User: An arginine on the transcriptional regulator CtsR, from Carnobacteriaceae, meets two glutamates of this minibinder. What do the predictions say about replacements around the interface?

Target: MQGKRNISDIIENYLKDFLVNDNHVIIQRNELATLFECVPSQINYVIKTRFTQNRGYIVQSKRGGAGYVRISKLDFCHTHIIDALLSTLSNSLSMNEAVKVISQLHHEQVLTKREMLLIQASFERDMLQSHVDNDDQLRADLLKSQLRQLRYQYNESEE

Starting binder: MPKFAGLSEAEFGLLFFAARRLIERNPDSDADAALRALFERLRGDIPEITDEFTDEFIRFVRSQ

The predicted pose of the binder on its target:
């Protein structure tokens, strides 16, 4: 590709530079339009065409005259959910609690159906092979390990 | 890995860690029976988990 003569490419690269170091960026359209000496509709065009969900981004905006937009990495949203869960998950987890957590992760699209089934199957008694008083602790430890593995794979995808 | 190509990397990792923990806790062949029973139950939703897959998978996990 010959140089970056397209203003849309320049704006895209500028925003992506923030997302290299941070997992989201908050912009005001008018300020950005002033910086690049373009109209705010050009900023909207870049955001809508270059920062799509299919390309790994979530864009959130609110109605109002301010023109603020948040652009977030999709993988960061999933890693945030996993990190929050790891920080709050008990050292002891009943089968019912585990199923609720995993089902919620599937509902949030952090897990596919097949990933959910694989995790749930690993919690069955013949897979834990423990005395009853240890099942809940082993289940919690296993789930935490599985979540860390998924978290690790997100990091490899970003690199 | 190509020999387990029917599963994504995430799916393989989830299954691998569960199997490894089971084998570490039960180094004898009892873990193999539990894994085979599990894989049979999963096969309805994950048809890539064949008997051949199961044999190769258990062998792979034990070699690690």
């Amino acid at each position: 590709m010959q140089g970056k003569r397209n203003i849309s490419d320049i704006i895209e690269n500028y925003l992506k530079d923030f997302l290299v170091n941070d997992n989201h960026v908050i912009i005001q359209r008018n300020e950005l339009a002033t910086l690049f000496e373009c109209v705010p509709s050009q900023i909207n065009y870049v955001i809508k065409t270059r920062f799509t969900q299919n390309r790994g981004y979530i864009v959130q905006s609110k109605r109002g005259g301010a023109g603020y937009v948040r652009i977030s990495k999709l993988d960061f949203c999933h890693t945030h959910i996993i990190d929050a869960l790891l920080s709050t998950l008990s050292n002891s987890l009943s089968m019912n609690e585990a199923v609720k957590v995993i089902s919620q992760l599937h509902h949030e699209q952090v897990l596919t159906k097949r990933e959910m089934l694989l995790i749930q199957a690993s919690f069955e008694r013949d897979m834990l092979q423990s005395h009853v008083d240890n099942d809940d602790q082993l289940r919690a430890d296993l789930l935490k390990s599985q979540l860390r593995q998924l978290r690790y794979q997100y990091n490899e995808s970003e690199e | 890995m190509p020999k387990f190509a029917g599963l994504s990397e995430a799916e393989f990792g989830l299954l691998f860690f569960a199997a490894r923990r089971l084998i570490e806790r039960n180094p004898d062949s009892d873990a193999d029976a539990a894994l085979r029973a599990l894989f049979e139950r999963l096969r309805g939703d994950i048809p890539e988990i064949t008997d051949e897959f199961t044999d190769e998978f258990i062998r792979f996990v034990r070699s690690q």

Reply: That arginine is Arg114, on a largely helical surface facing two binder helices. Every structure and effect here is computed, not measured. The baseline is the best design so far. Residues numbered above 100 are the target's; lower ones are the binder's unless stated.

User: Do Leu14 to Gln and Ala37 to Lys push affinity up or down?

Reply: Far down, by prediction. Leu14, in the first helix, packs against Glu115, Ile119, Gln146 and Leu150; Ala37, in the second, has no steady partner. The variant has no reliable pose, plausibly because polar glutamine suits Leu14's partly greasy pocket poorly.

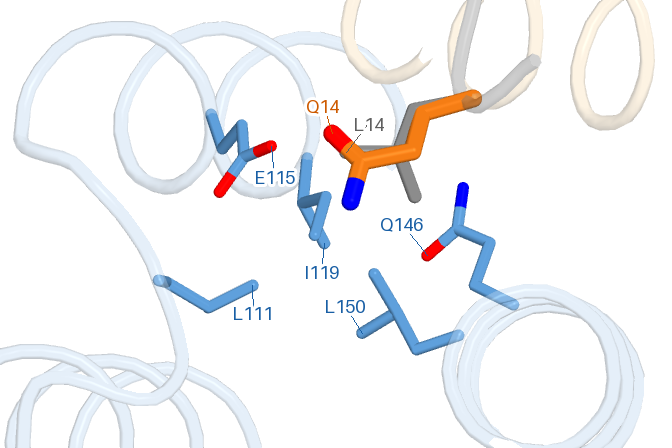
Leu14 to Gln near Ile119 and Leu150, with old side chains gray, new ones orange and target residues blue. Dashes in these pictures mark polar contacts in a single prediction; the text follows the consensus of the predictions, so the two can differ.

User: Would Glu9 to Tyr with Leu22 to Trp hurt binding?

Reply: Yes, it's predicted to hurt. In the first helix, Tyr9 loses Glu9's backbone hydrogen bond to Gln153, while Trp22 keeps Met127 but loses Gln129. Either could be responsible.

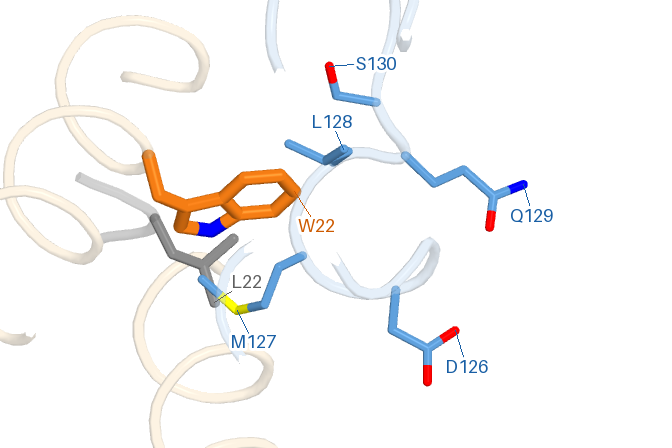
Leu22 to Trp near Met127 and Gln129.

User: If I introduce Glu9 to Leu, does binding go down?

Reply: Yes, predicted binding drops sharply. No dependable pose remains, although a like charge near Glu156 is gone. This position may prefer a polar side chain.

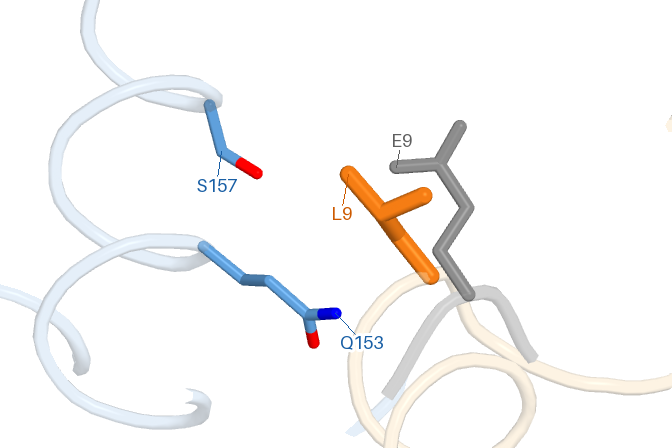
Glu9 to Leu near Gln153.

User: Should Phe17 to Trp with Leu38 to Trp bind worse than the baseline?

Reply: Yes, worse in the prediction. Trp17, in the first helix, gains a hydrogen bond to Gln149; Trp38, in the second, adds Ser122 to Ala121 and Met127. But Leu22 loses Gln129 and Leu35 loses Met127, so the bulk may displace neighbors.

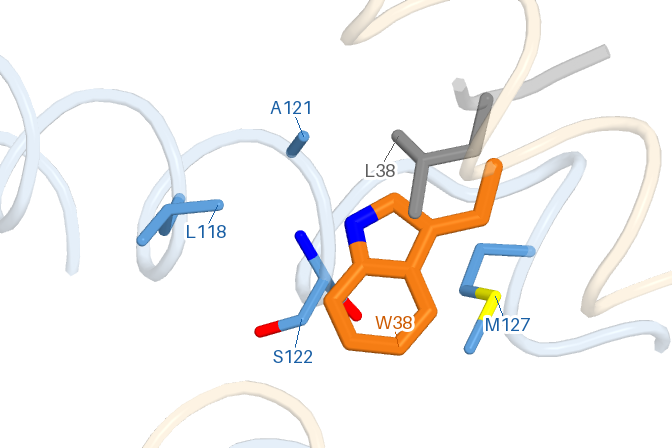
Leu38 to Trp near Ala121, Ser122 and Met127.

User: Do Phe17 to Tyr and Ala18 to Arg make the binder stickier?

Reply: No, far less sticky, as modelled. Phe17 has no steady contact, and Ala18 only grazes Ser122 and Met127. The pose becomes uncertain, perhaps because a long, charged arginine lacks room.

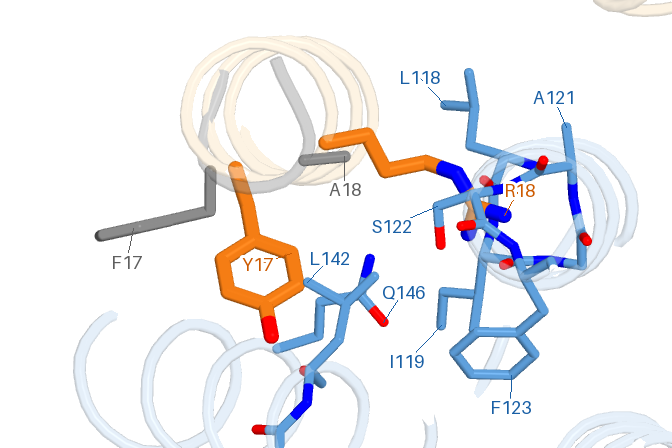
Phe17 to Tyr and Ala18 to Arg, overlaid on the earlier pose, near Ser122 and Gln146.

User: What consequence do Ala10 to Arg, Ala37 to Asp and Ile46 to Phe have?

Reply: Predicted binding becomes stronger, making this the baseline. The pose shifts. Where the first helix's Ala10 hardly reaches the target, arginine forms a salt bridge with Glu115 and a hydrogen bond to Val110's backbone. Previously idle position 37 now hydrogen bonds to His131, and the loop's Phe46 adds Leu117 to Arg114 and Leu118. Any of these could contribute.

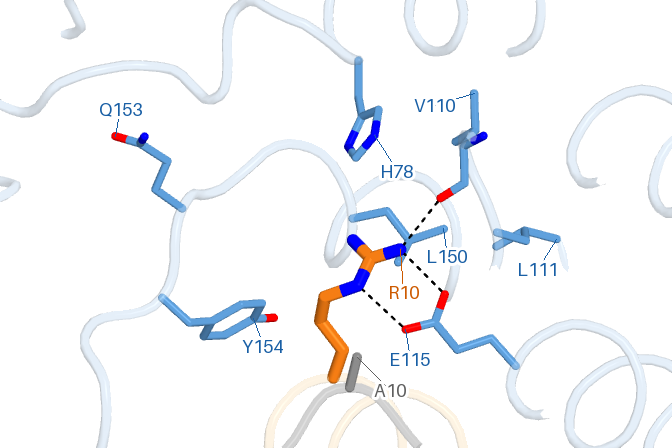
Ala10 to Arg near Val110, Glu115 and Tyr154.

User: Does Glu9 to Asp push affinity up or down?

Reply: Up, by prediction, so it carries forward. Glu9 has no steady partner in this baseline, and the shorter acid merely brushes Gln153. The contacts don't explain the gain.

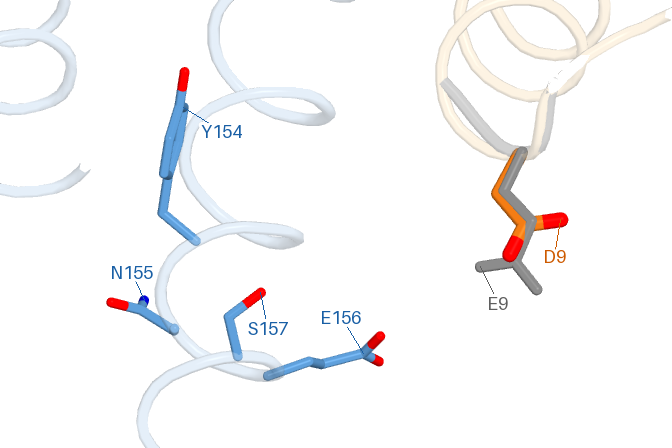
Glu9 to Asp near Tyr154 and Glu156.

User: Would Leu7 to Tyr with Arg10 to Leu hurt?

Reply: Yes, it's predicted to hurt badly. Loop position 7 stays marginal near Arg114. Leu10 packs against Glu115 and Leu150 but cannot keep arginine's salt bridge or its hydrogen bonds to Val110 and Tyr154, the likelier cause.

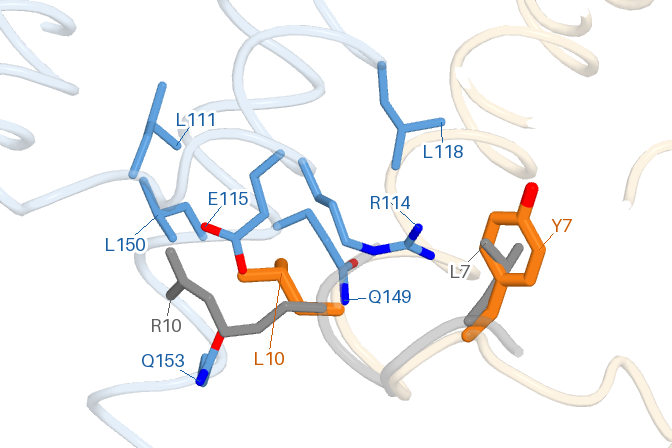
Arg10 to Leu and Leu7 to Tyr near Arg114, Glu115 and Leu150.

User: If I introduce Phe17 to Ala and Ala34 to Leu, does binding go down?

Reply: No, predicted binding goes up, and both are kept. Ala17 adds Gln146 to Gln149, while Leu34, in the second helix, keeps His131. Ala18, Arg21 and Leu22 gain contacts, suggesting that removing the ring lets the first helix settle closer.

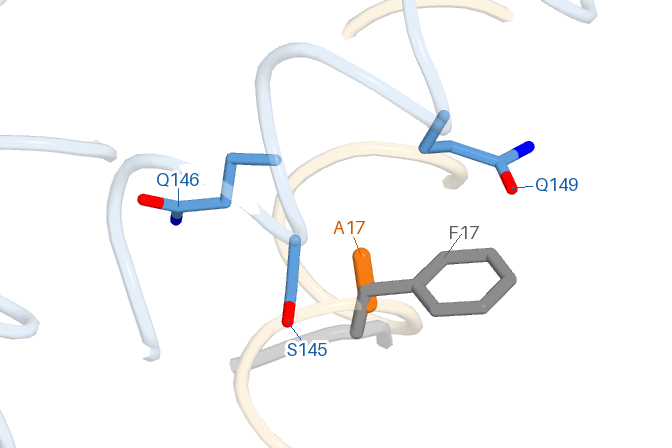
Phe17 to Ala near Gln146 and Gln149.

User: Should Glu11 to Ile bind worse than the baseline?

Reply: Yes, it is expected to bind far worse. Glu11, in the first helix, packs against Leu118 and forms a salt bridge with Arg114. Isoleucine yields no trustworthy pose, suggesting that the charge pair matters.

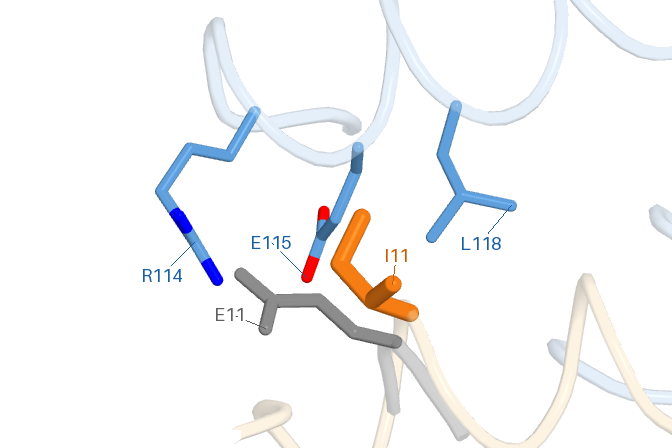
Glu11 to Ile, overlaid on the earlier pose, near Arg114 and Leu118.

User: Do Asp9 to Leu, Gly13 to Val and Leu38 to Phe make it stickier?

Reply: No, much less sticky, as modelled. Leu9 trades a backbone hydrogen bond to Gln153 for packing. Val13, in the first helix, rests on Gln149 and Gln153, which glycine only skims, and Phe38 keeps leucine's partners. I suspect Leu9, given its earlier showing alone.

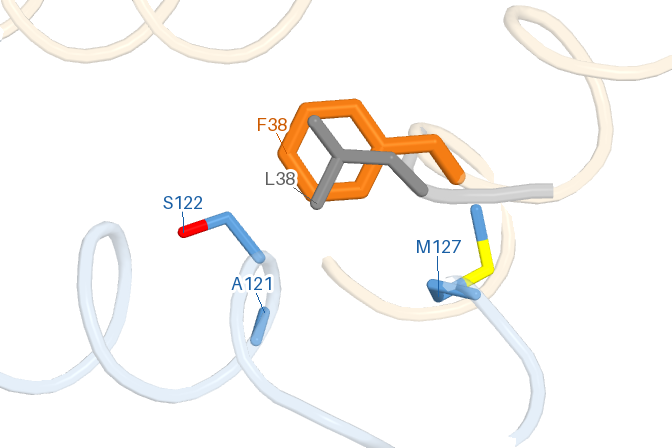
Leu38 to Phe near Ala121, Ser122 and Met127.

User: What consequence do Glu11 to Pro, Leu42 to Met and Asp45 to Trp have?

Reply: Predicted binding becomes much weaker. In the second helix, Met42 keeps Ala121 and Trp45 keeps Leu117. Proline forfeits the Arg114 salt bridge and may distort the first helix; Gly6 and Asp9 also lose backbone hydrogen bonds.

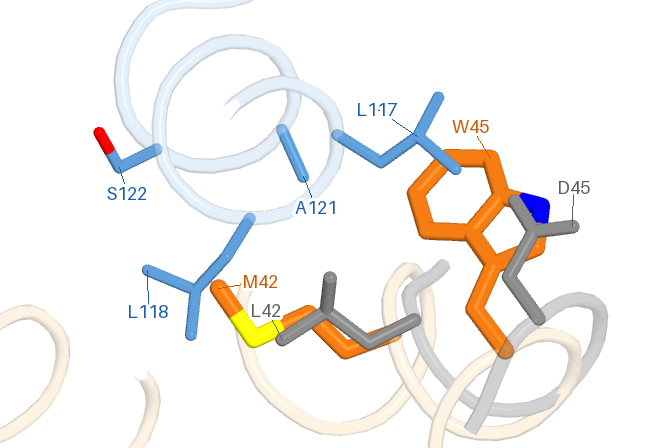
Asp45 to Trp and Leu42 to Met near Leu117 and Ala121.

User: Does Gly13 to Val alone push affinity up or down?

Reply: Neither direction, the prediction suggests, so the baseline stays. Valine packs against Gln153, but Asp9 loses its hydrogen bond there and Ala18 loses Gln146, perhaps cancelling the gain.

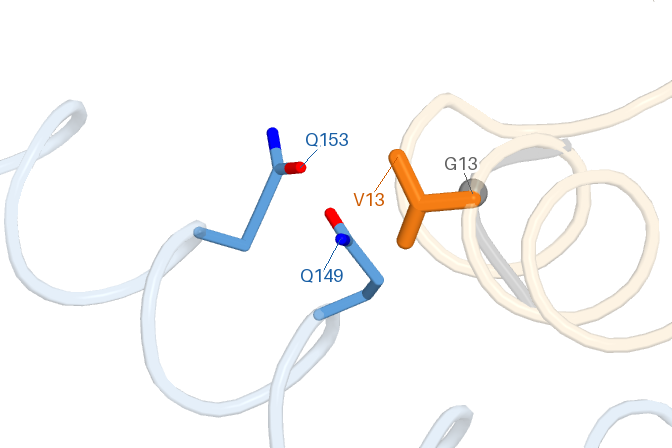
Gly13 to Val near Gln149 and Gln153.

User: Would Phe46 to Leu with Glu48 to Arg hurt?

Reply: Yes, it's predicted to hurt severely. In the baseline's loop, Phe46 covers Arg114, Leu117 and Leu118, and Glu48 pairs with Arg114. The variant has no convincing pose, possibly through charge repulsion, reduced packing or both.

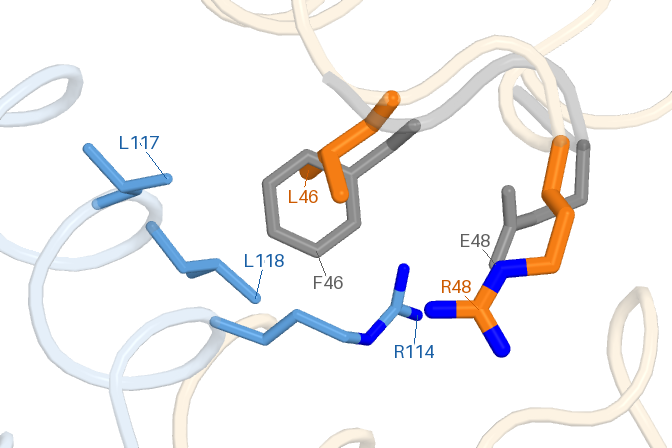
Phe46 to Leu and Glu48 to Arg, overlaid on the earlier pose, near Arg114, Leu117 and Leu118.

User: If I introduce Gly13 to Val with Arg21 to Val, does binding go down?

Reply: No, predicted binding goes up, giving a new baseline. Val21, in the first helix, still packs against Asp141 and Leu142 despite losing the Asp141 salt bridge. Val13 meets Gln149 and Tyr154. Since Val13 alone is neutral, Val21 or the combination appears responsible, perhaps because a compact hydrophobic side chain suits Leu142.

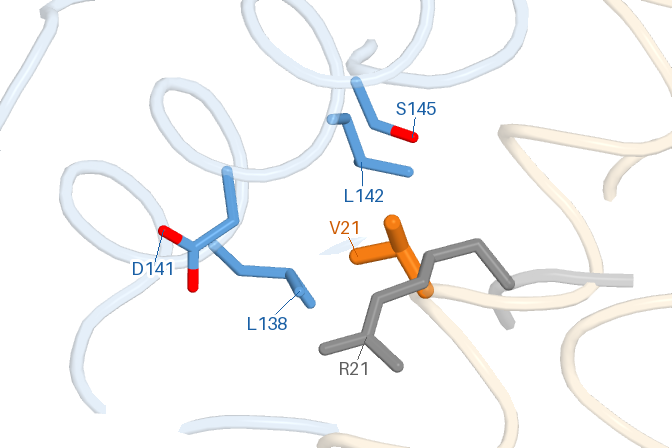
Arg21 to Val near Asp141 and Leu142.

User: Should Gly6 to Ala, Asn26 to Leu and Leu38 to Phe bind worse than the baseline?

Reply: No, the variant should bind better, by prediction, and all three are kept. Loop residue Ala6 loses glycine's backbone hydrogen bond to Arg114. In another loop, Leu26 packs against Val132, which asparagine scarcely reaches. Phe38 retains Ala121, Ser122 and Met127. Extra hydrophobic coverage may explain the gain.

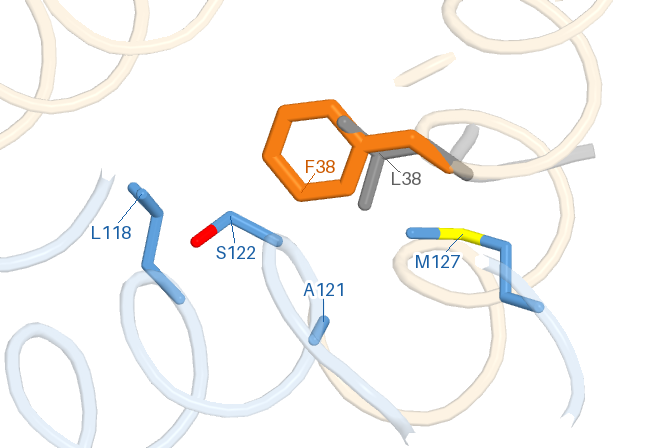
Leu38 to Phe near Ala121, Ser122 and Met127.

User: Do Val13 to Phe, Ala17 to Leu and Glu48 to Tyr make it stickier?

Reply: No, far less sticky, as modelled. Phe13 leaves Gln149 and Tyr154 for the target's Ile26 and Arg70. Leu17 keeps Gln149 but loses Ser145 and Gln146. Tyr48 offers Arg114 a hydrogen bond instead of a salt bridge. Each could cost something.

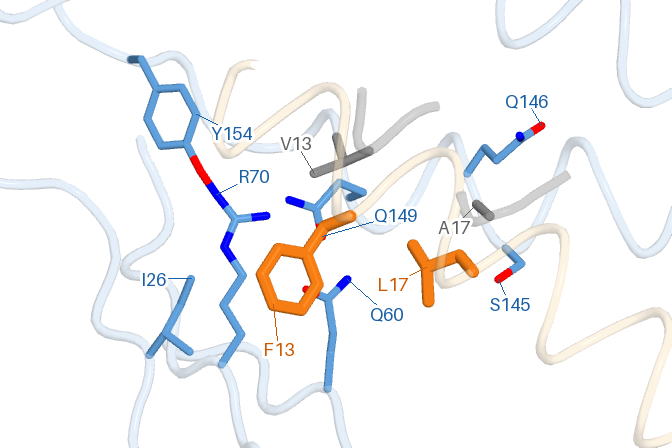
Ala17 to Leu and Val13 to Phe near the target's Ile26, Arg70, Gln146 and Gln149.

User: What consequence do Ala17 to Leu and Asp45 to Met have?

Reply: Predicted binding becomes weaker. Met45 keeps Leu117, but Leu17 loses Ser145 and Ala18 loses Gln146, again hinting that bulk at position 17 props the helix away.

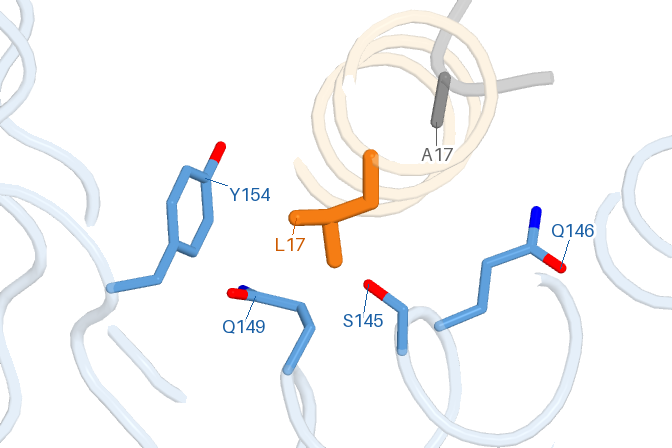
Ala17 to Leu near Ser145, Gln146 and Gln149.

User: Do Leu34 to Trp and Asp37 to Asn push affinity up or down?

Reply: Far down, by prediction. Trp34 leaves Leu128 and His131, reaching Ser122 and hydrogen bonding to Met127's backbone. Neutral Asn37 loses the His131 hydrogen bond, so neither residue holds that histidine, a likely cost.

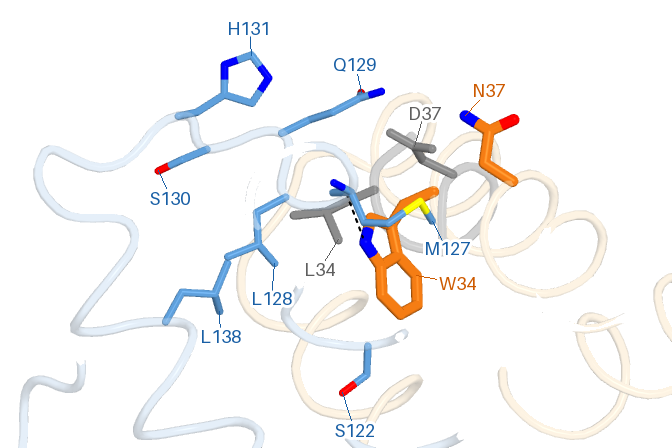
Leu34 to Trp and Asp37 to Asn near Met127, Leu128 and His131.

User: Which design comes out best?

Reply: The baseline that gains Ala6, Leu26 and Phe38. Its interface is confidently modelled, and it is predicted to bind far better than the start.

Final binder: MPKFAALSDREFVLLFAAARVLIERLPDSDADALLRDFFERLRGDFPEITDEFTDEFIRFVRSQ

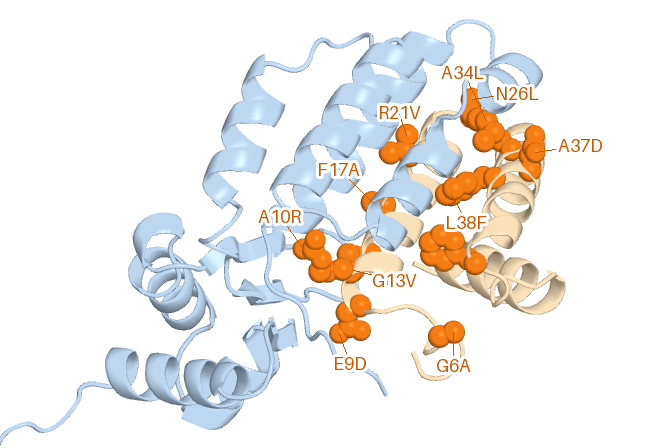
The final complex, target pale blue and binder pale orange, with side chains that differ from the start as orange spheres.

User: What does this target want from a binder?

Reply: The predictions favor complementary charges: Glu11 and Glu48 against Arg114, and Arg10 against Glu115. They favor hydrophobic packing from Leu14 at Ile119 and Leu150, Phe46 at Leu118, Val21 at Leu142, Leu26 at Val132, and Phe38 at Met127. Leu34 and Asp37 hold His131, while position 9 does best as aspartate and position 17 as alanine.

They disfavor removing Glu11's charge or putting leucine at 9, both tested alone. From combined replacements, and so less certainly, they disfavor bulk at 17 or 18, tryptophan at 34 or 38, glutamine at 14, and a positive charge facing Arg114.